The target is a CBS domain-containing protein from Ostreococcus.

Target sequence: MVPTCRDFMTPARACITATTDDTIESVVHALAYDGVGCVCVLDAGKPVGVVTKADALEWWLEKLPMDCACGAVANKAVIQASPWMTRDEVSAVLMRNRVHHVAVTDRDGVFVGLVSAWDIAREVGRAYELPFWQEFFERVRQPRLRGSRPTRSSAPAA

Starting minibinder: PDFILLILEVINMMFVLGITKKEANELGKQLLDAYDSAETDEEAEEKLKKVLDKAKKKQEKKQQ

Co-folded model of the target and the binder:
């Protein structure tokens, strides 16, 4: 049986979120220091934006005051999926919309989790037992340093 | 380069074209080797697209 978003998503409790009343400073702080790729902005539990580091750079270039409420600037259509959407279906949603994350919402539109392209890649690697794919995905996630090859084979973290 | 969208394209090819587990692992090795041989992200993207295009053509011929 093909897994659904409920089976592999990052649940809402494990996501870094903000409310619309939180300042853009607090969102930037989360992106800079809490080790997250995005912050999901919620209005009464419903997603109204997904903010990335690139979005924060745009805020800086626009010279927005740091005490600005993030709800005032995070009003983009959030690409959404249902918890019962299959991994194949949500992969197509990511591709079609050219986004790296999709918010998972229940029937009332309440945020229950997040699916990233990396969640899809991890799920494929697990389901098909494809170790070269897992290694490939990990290499792509890491930034290149100075364009040189690694000088030794990868070793697991201690 | 948006390697994440490329990865999703590869994943969708696996789902749609129904390649075997052995073929998928061979493709994964080819992608890893291509990525590791590149010195820049632009070179890596070019090499990865070549590997993917070759795999797509191979699978399309097998289904005819």
């Amino acid at each position: 049986m093909v897994p659904t978003c409920r089976d592999f998503m990052t649940p809402a409790r494990a996501c870094i979120t903000a409310t619309t009343d939180d300042t853009i400073e607090s969102v930037v702080h989360a992106l800079a220091y809490d080790g997250v790729g995005c912050v999901c902005v919620l209005d009464a539990g419903k997603p109204v934006g997904v903010v990335t580091k690139a979005d924060a750079l745009e805020w800086w270039l626009e010279k927005l005051p740091m005490d600005c409420a993030c709800g005032a600037v995070a009003n983009k259509a959030v690409i959404q999926a249902s918890p019962w959407m299959t991994r194949d279906e949500v992969s197509a949603v990511l591709m079609r919309n050219r986004v790296h994350h999709v918010a998972v919402t229940d029937r009332d539109g309440v945020f229950v989790g997040l699916v990233s392209a990396w969640d899809i890649a991890r799920e494929v690697g697990r389901a098909y037992e494809l170790p070269f794919w897992q290694e490939f995905f990990e290499r792509v996630r890491q930034p290149r340093l100075r364009g040189s090859r690694p000088t030794r084979s990868s070793a697991p973290a201690a | 380069p948006d390697f994440i969208l490329l990865i999703l394209e590869v994943i969708n090819m696996m789902f749609v074209l129904g390649i075997t587990k052995k073929e998928a692992n061979e493709l994964g090795k080819q992608l890893l080797d291509a990525y590791d041989s590149a010195e820049t992200d632009e070179e890596a993207e070019e090499k990865l697209k070549k590997v993917l295009d070759k795999a797509k053509k191979k699978q399309e011929k097998k289904q005819q």

Every structure and outcome here is a computed prediction, and none has been measured in the lab.

## Mutant 1: L5Q

Leu5, in the binder's first helix, rests against the target's Arg98. L5Q is worth a look because it leaves predicted binding about where it was. Gln5 keeps that contact and hydrogen-bonds to the backbone of target Val99, while binder Ile4 loses target Trp118. Gain and loss may cancel, and the starting design remains the incumbent.

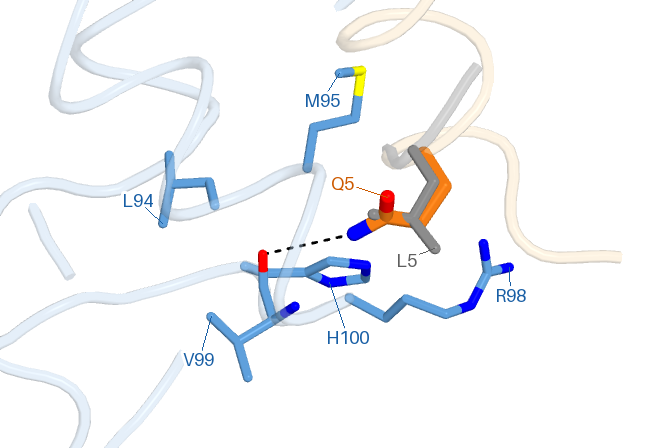
L5Q, with the old side chain in gray, the new one in orange, and target residues including Arg98, Val99 and His100 in blue. Each close-up shows one of several predicted models, with close polar atoms joined by dashes; a bond that most other predictions lack is treated as absent in the text.

## Mutant 2: L48Y

Leu48 reaches from the binder's third helix to target Phe136. The L48Y variant is predicted to be a weaker binder than the incumbent and is dropped. It yields no reliable bound structure, though one possibility is that tyrosine is too bulky or polar here.

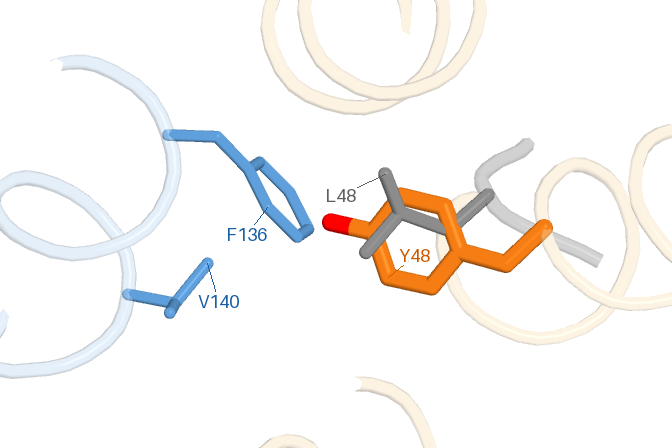
L48Y beside target Phe136 and Val140.

## Mutant 3: D2T/A38W

Both substitutions fall in binder loops: Asp2 hydrogen-bonds to target His100, and the Ala38 backbone to target Arg144. Once D2T/A38W is introduced, the modelled interaction weakens, so the incumbent stays. The complex is too uncertain to interpret, and either change could be responsible.

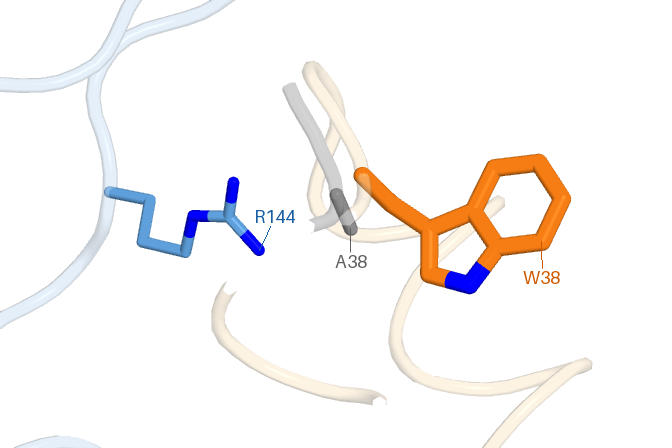
A38W near target Arg144.

## Mutant 4: K29M/Y35L

In the binder's second helix, Lys29 touches target Phe132, while Tyr35 lies against target Phe136, Arg139, Val140 and Arg144. Under K29M/Y35L, the interface is expected to weaken, and the pair is discarded. No dependable arrangement emerges. Leucine may fit tyrosine's broad patch poorly, but its effect cannot be separated from that of K29M.

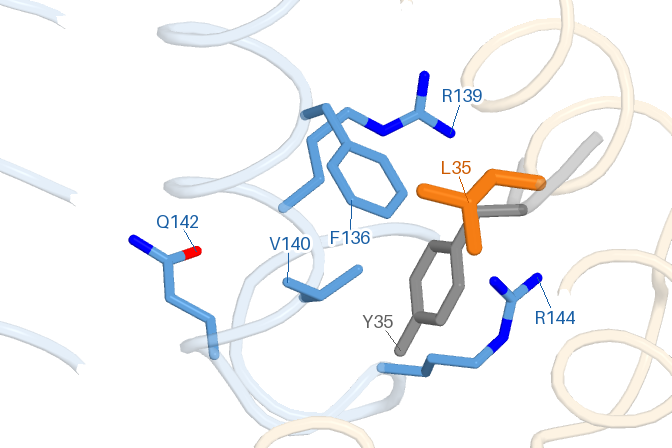
Y35L among target residues including Phe136, Arg139, Val140 and Arg144.

## Mutant 5: L8A

Leu8, in the binder's first helix, nestles among target Leu94, Met95, Ala117 and Ile120. The prediction is that L8A likely disfavors complex formation, so leucine stays. The mutant cannot be placed with confidence, perhaps because alanine leaves this hydrophobic pocket underfilled.

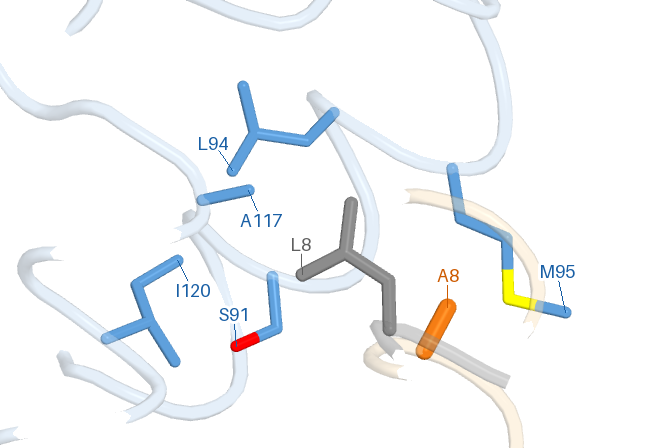
L8A facing target Leu94, Met95, Ala117 and Ile120.

## Mutant 6: I19V/K22E

Neither Ile19, in the loop after the binder's first helix, nor Lys22, in its second helix, consistently touches the target. I19V/K22E merits attention because it improves predicted binding, becoming the incumbent. Val19 now meets target Tyr128, while Glu22 has no regular partner. Nearby contacts rearrange, with target Trp133 engaging binder Ile7 and Ile11 but losing its hydrogen bond to binder Ala24. Better seating against the target's aromatic rings may explain the gain, though neither substitution is tested alone.

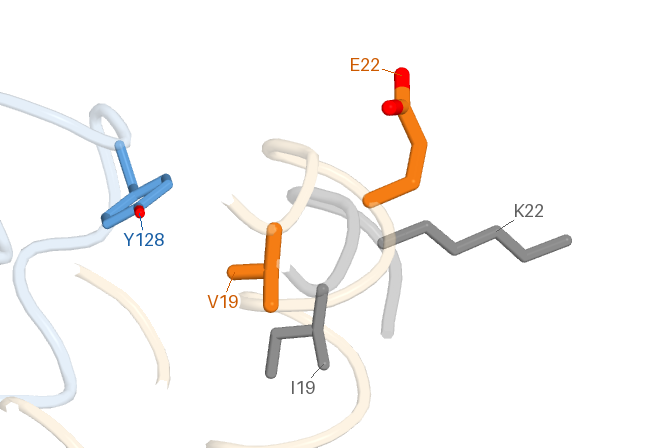
I19V/K22E with target Tyr128.

## Mutant 7: Y35H

Binder Tyr35 still spans target Phe136, Arg139, Val140 and Arg144. The Y35H variant is computed to bind more weakly than the incumbent and is set aside. His35 adds a hydrogen bond to target Arg144 but loses contact with Val140. A smaller, more polar ring probably covers this hydrophobic patch less well.

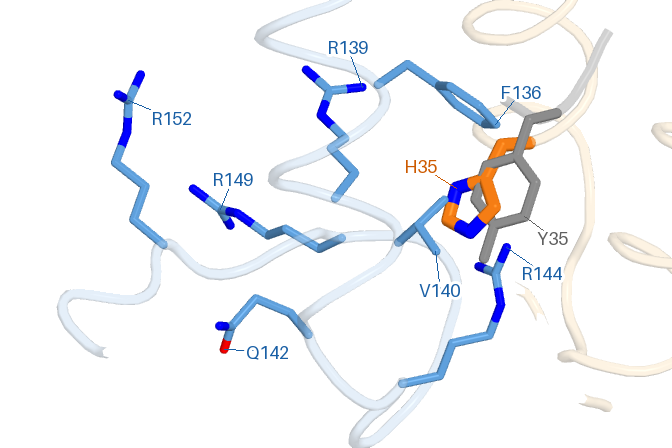
Y35H with nearby target residues, including Phe136, Arg139, Val140 and Arg144.

## Mutant 8: N12H

Asn12, in the binder's first helix, touches target Met95 and hydrogen-bonds to target Ser91 and the Asp88 backbone. Once N12H is introduced, the predicted interaction strengthens, and this mutant takes over as incumbent. His12 keeps the backbone bond and lies across target Asp88, Ser91, Ala92 and Met95. Its ring seems to offer broader contact while preserving a useful polar anchor.

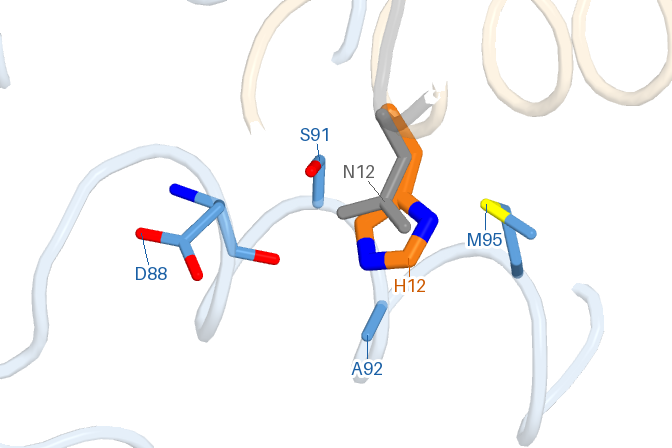
N12H against target Asp88, Ser91, Ala92 and Met95.

## Mutant 9: Y35M

In this incumbent, binder Tyr35 covers its usual patch and hydrogen-bonds to target Arg144 and Arg149. Under Y35M, the modelled interface becomes neither clearly stronger nor weaker, so tyrosine is retained. Met35 gives up the side-chain hydrogen bonds but holds on to target Phe136 and Val140, suggesting that hydrophobic coverage matters more here.

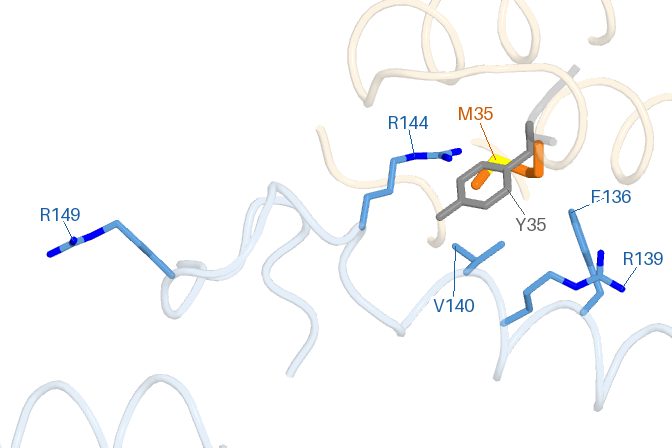
Y35M alongside target Phe136, Arg139, Val140, Arg144 and Arg149.

## Mutant 10: L5I/I7E

Along the binder's first helix, Leu5 touches target Arg98 and His100, and Ile7 sits among target Trp133, Phe136, Phe137 and Val140. L5I/I7E is predicted to strongly disfavor complex formation and is rejected. The binder shifts: Ile5 only grazes target Arg98, and Glu7 retains just Phe137 from that target cluster. Burying a charge among hydrophobic groups is a plausible cause, although L5I may contribute.

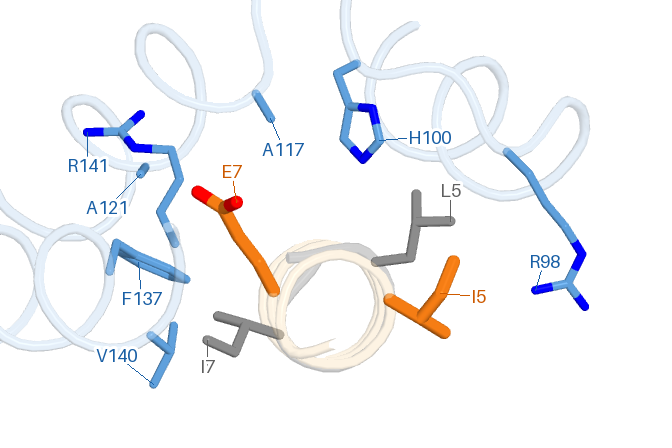
L5I/I7E with target residues including Arg98, His100, Phe137 and Val140.

## Mutant 11: E9D

Glu9, also in the binder's first helix, leans on target Met95. E9D is instructive because it sharply impairs predicted binding, so it is not kept. Asp9 still touches Met95, leaving the size of the loss unexplained locally. Elsewhere, binder Ile11 loses target Trp133 and Phe137, and binder His12 loses its bond to target Asp88. Aspartate favors helices less than glutamate does, which might unsettle this segment.

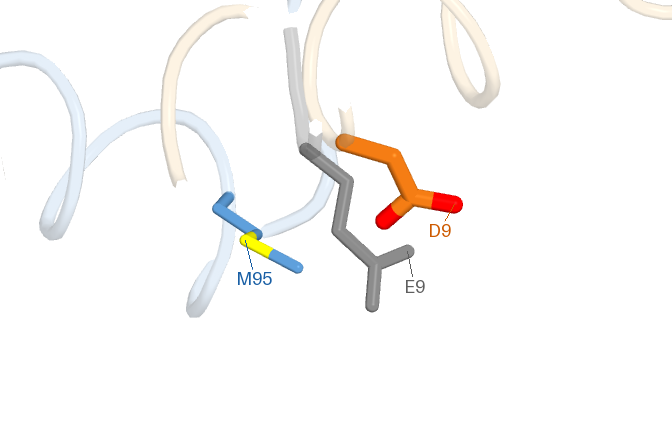
E9D next to target Met95.

## Mutant 12: T40E

Thr40, in the loop before the binder's third helix, just brushes target Arg144. The T40E variant is expected to bind more weakly than the incumbent, which stays. Glu40 forms no lasting target contact despite the positive charge nearby. Other contacts shift in both directions without clearly explaining the result.

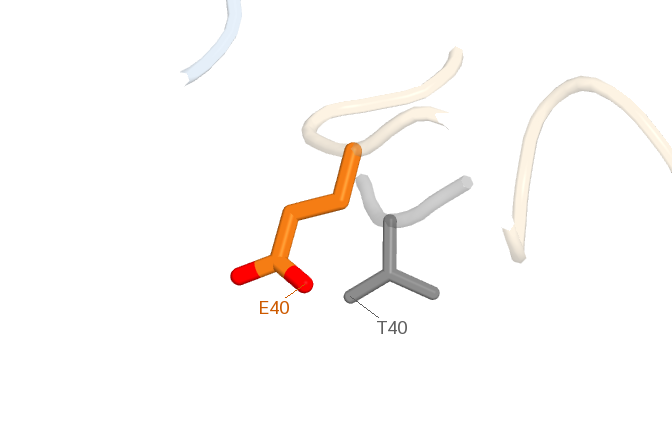
T40E, with no target residue close enough to draw.

## Mutant 13: F15M

Phe15, in the binder's first helix, bridges target Arg87 and Asp88 on one side and Val124 and Tyr128 on the other. Once F15M is introduced, the computed interaction weakens, so phenylalanine remains. Met15 reaches only the Arg87 and Asp88 side, suggesting that the broad ring helps span this gap.

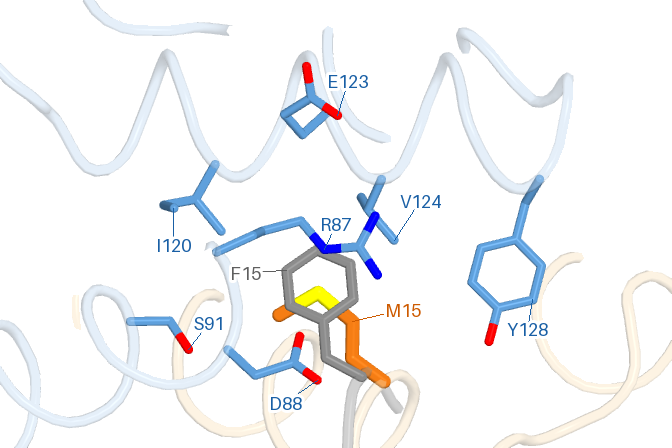
F15M amid target residues including Arg87, Asp88, Val124 and Tyr128.

## Mutant 14: D2V/D36E

Binder Asp2 hydrogen-bonds to target His100, while Asp36, in the binder's second helix, forms a salt bridge with target Arg139 and touches Arg152. Under D2V/D36E, the interface is predicted to become much weaker, and the pair is dropped. There is no trustworthy complex to inspect. Valine's side chain cannot hydrogen-bond and the longer glutamate could misalign the salt bridge, so either might matter.

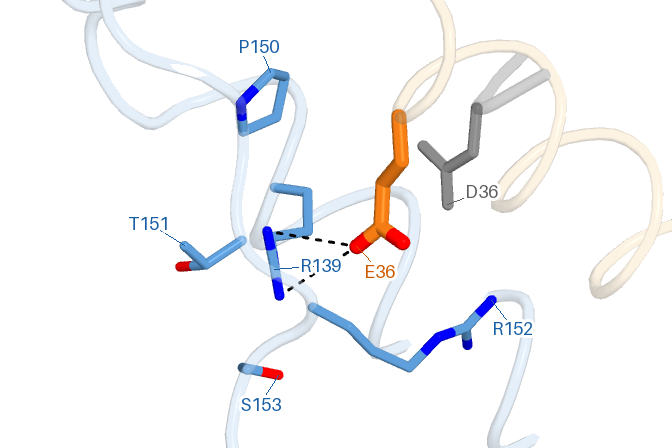
D36E near target residues including Arg139 and Arg152.

## Mutant 15: N25S

Asn25, in the binder's second helix, contacts target Leu130. By the prediction, N25S likely favors complex formation, and it joins the incumbent. Ser25 touches the same leucine, so the contacts offer no explanation; the smaller side chain may simply fit more comfortably.

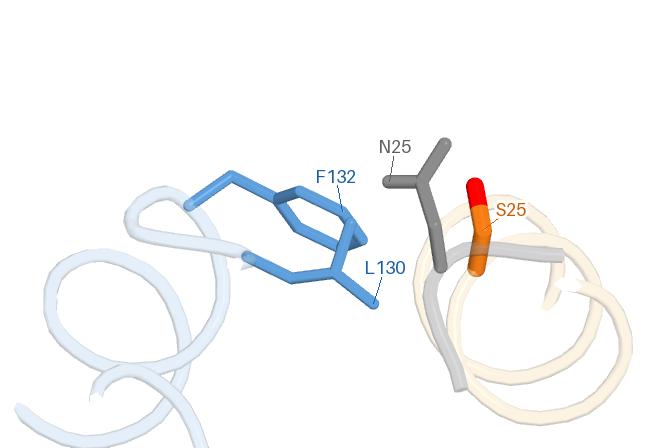
N25S beside target Leu130 and Phe132.

## Mutant 16: L5Q

In the current incumbent, binder Leu5 only skims target His100. L5Q bears a second look because it again leaves predicted binding essentially unmoved, and it is not adopted. Gln5 contacts target Arg98 and the Val99 backbone as before, while binder Met14 loses a backbone hydrogen bond to target Tyr128. The position appears to accept either side chain.

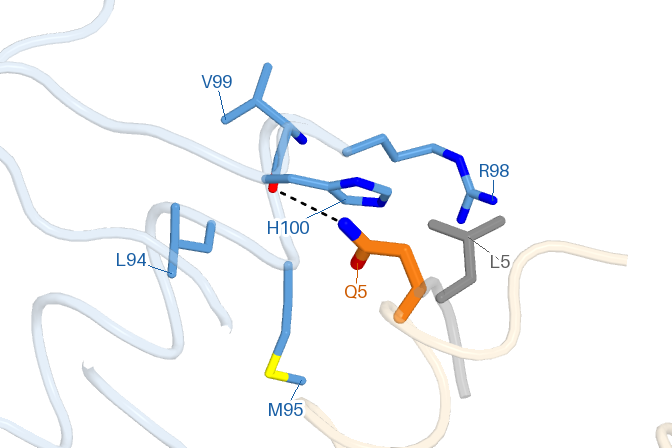
L5Q with target residues including Arg98, Val99 and His100.

## Mutant 17: L32E/Y35F

On the binder's second helix, Leu32 touches target Phe136, while Tyr35 covers target Phe136, Arg139 and Val140 and hydrogen-bonds to the Arg139 backbone. The L32E/Y35F variant is predicted to be a stronger binder than the incumbent and replaces it. Glu32 lies along target Phe132 and Phe136 and forms a salt bridge with Arg139. Phe35 loses the hydrogen bond but contacts target Phe136, Val140 and Arg144. Together, the substitutions may help by adding a charge pair while preserving hydrophobic coverage.

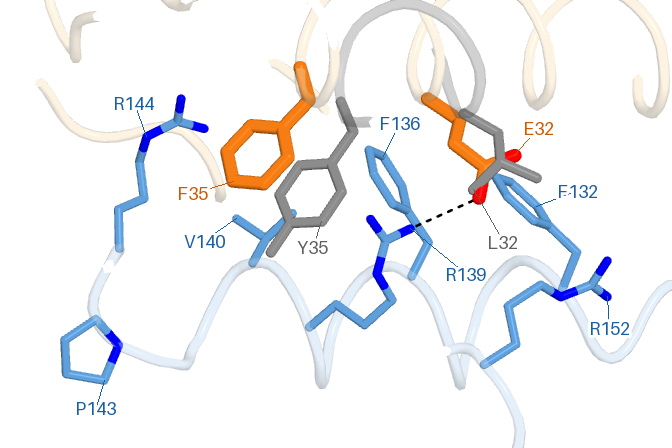
L32E/Y35F facing target residues including Phe132, Phe136, Arg139, Val140 and Arg144.

## Mutant 18: F15Y/T20I

Binder Phe15 now sits among target Arg87, Asp88, Ile120 and Val124, and binder Thr20, in a loop, makes glancing contact with target Tyr128. F15Y/T20I is expected to disfavor complex formation heavily and is discarded. No convincing bound structure results. Tyrosine's hydroxyl might crowd the pocket, but the loop change could also be responsible.

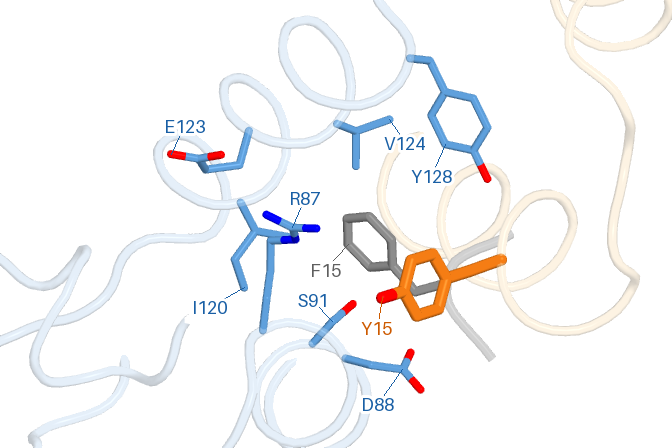
F15Y among target residues including Arg87, Asp88, Ile120 and Val124.

## The resulting design

The best design overall is mutant 17, which carries N12H/I19V/K22E/N25S/L32E/Y35F. It is predicted to bind far better than the starting design, with a confidently modelled interface.

Final sequence: PDFILLILEVIHMMFVLGVTKEEASELGKQLEDAFDSAETDEEAEEKLKKVLDKAKKKQEKKQQ

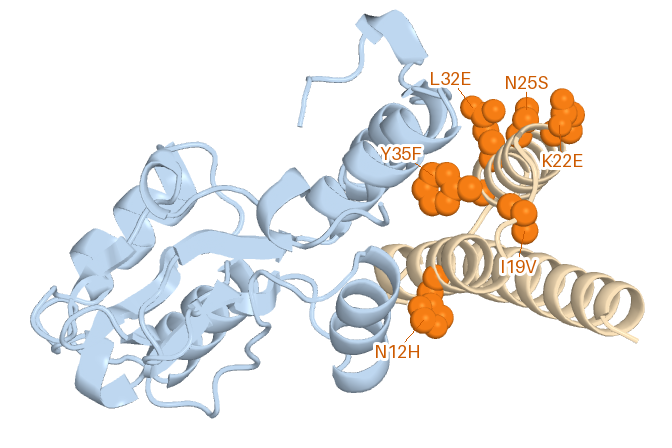
The whole final complex, with the target in pale blue, the binder in pale orange, and side chains that differ from the start as orange spheres.

## What this target wants

The predictions favor a hydrophobic face on the binder's first helix. Ile7 and Ile11 cover the target around Trp133, Phe136 and Phe137, Leu8 fills the pocket by target Leu94 and Ile120, and Phe15 reaches from target Arg87 to Val124. Beside them, His12 combines ring contact with a hydrogen bond to the backbone of target Asp88.

On the second helix, they favor a side chain at position 35 that covers both target Phe136 and Val140, as phenylalanine, tyrosine and methionine do. Complementary charges line the edge: binder Glu32 and Asp36 pair with target Arg139, binder Asp41 with target Arg144, and binder Lys21 with target Glu129. Binder Ser25 is also favored, as are Val19 and Glu22 together.

The predictions argue against shrinking binder Leu8, removing the Phe15 ring or shortening Glu9 to aspartate, and against His35, Glu40 or Tyr48. Replacing Asp2 or putting a charge at position 7 looks risky, though that evidence comes only from paired substitutions. As Gln5 and His35 suggest, an added hydrogen bond need not improve predicted binding when hydrophobic contact is lost along the way.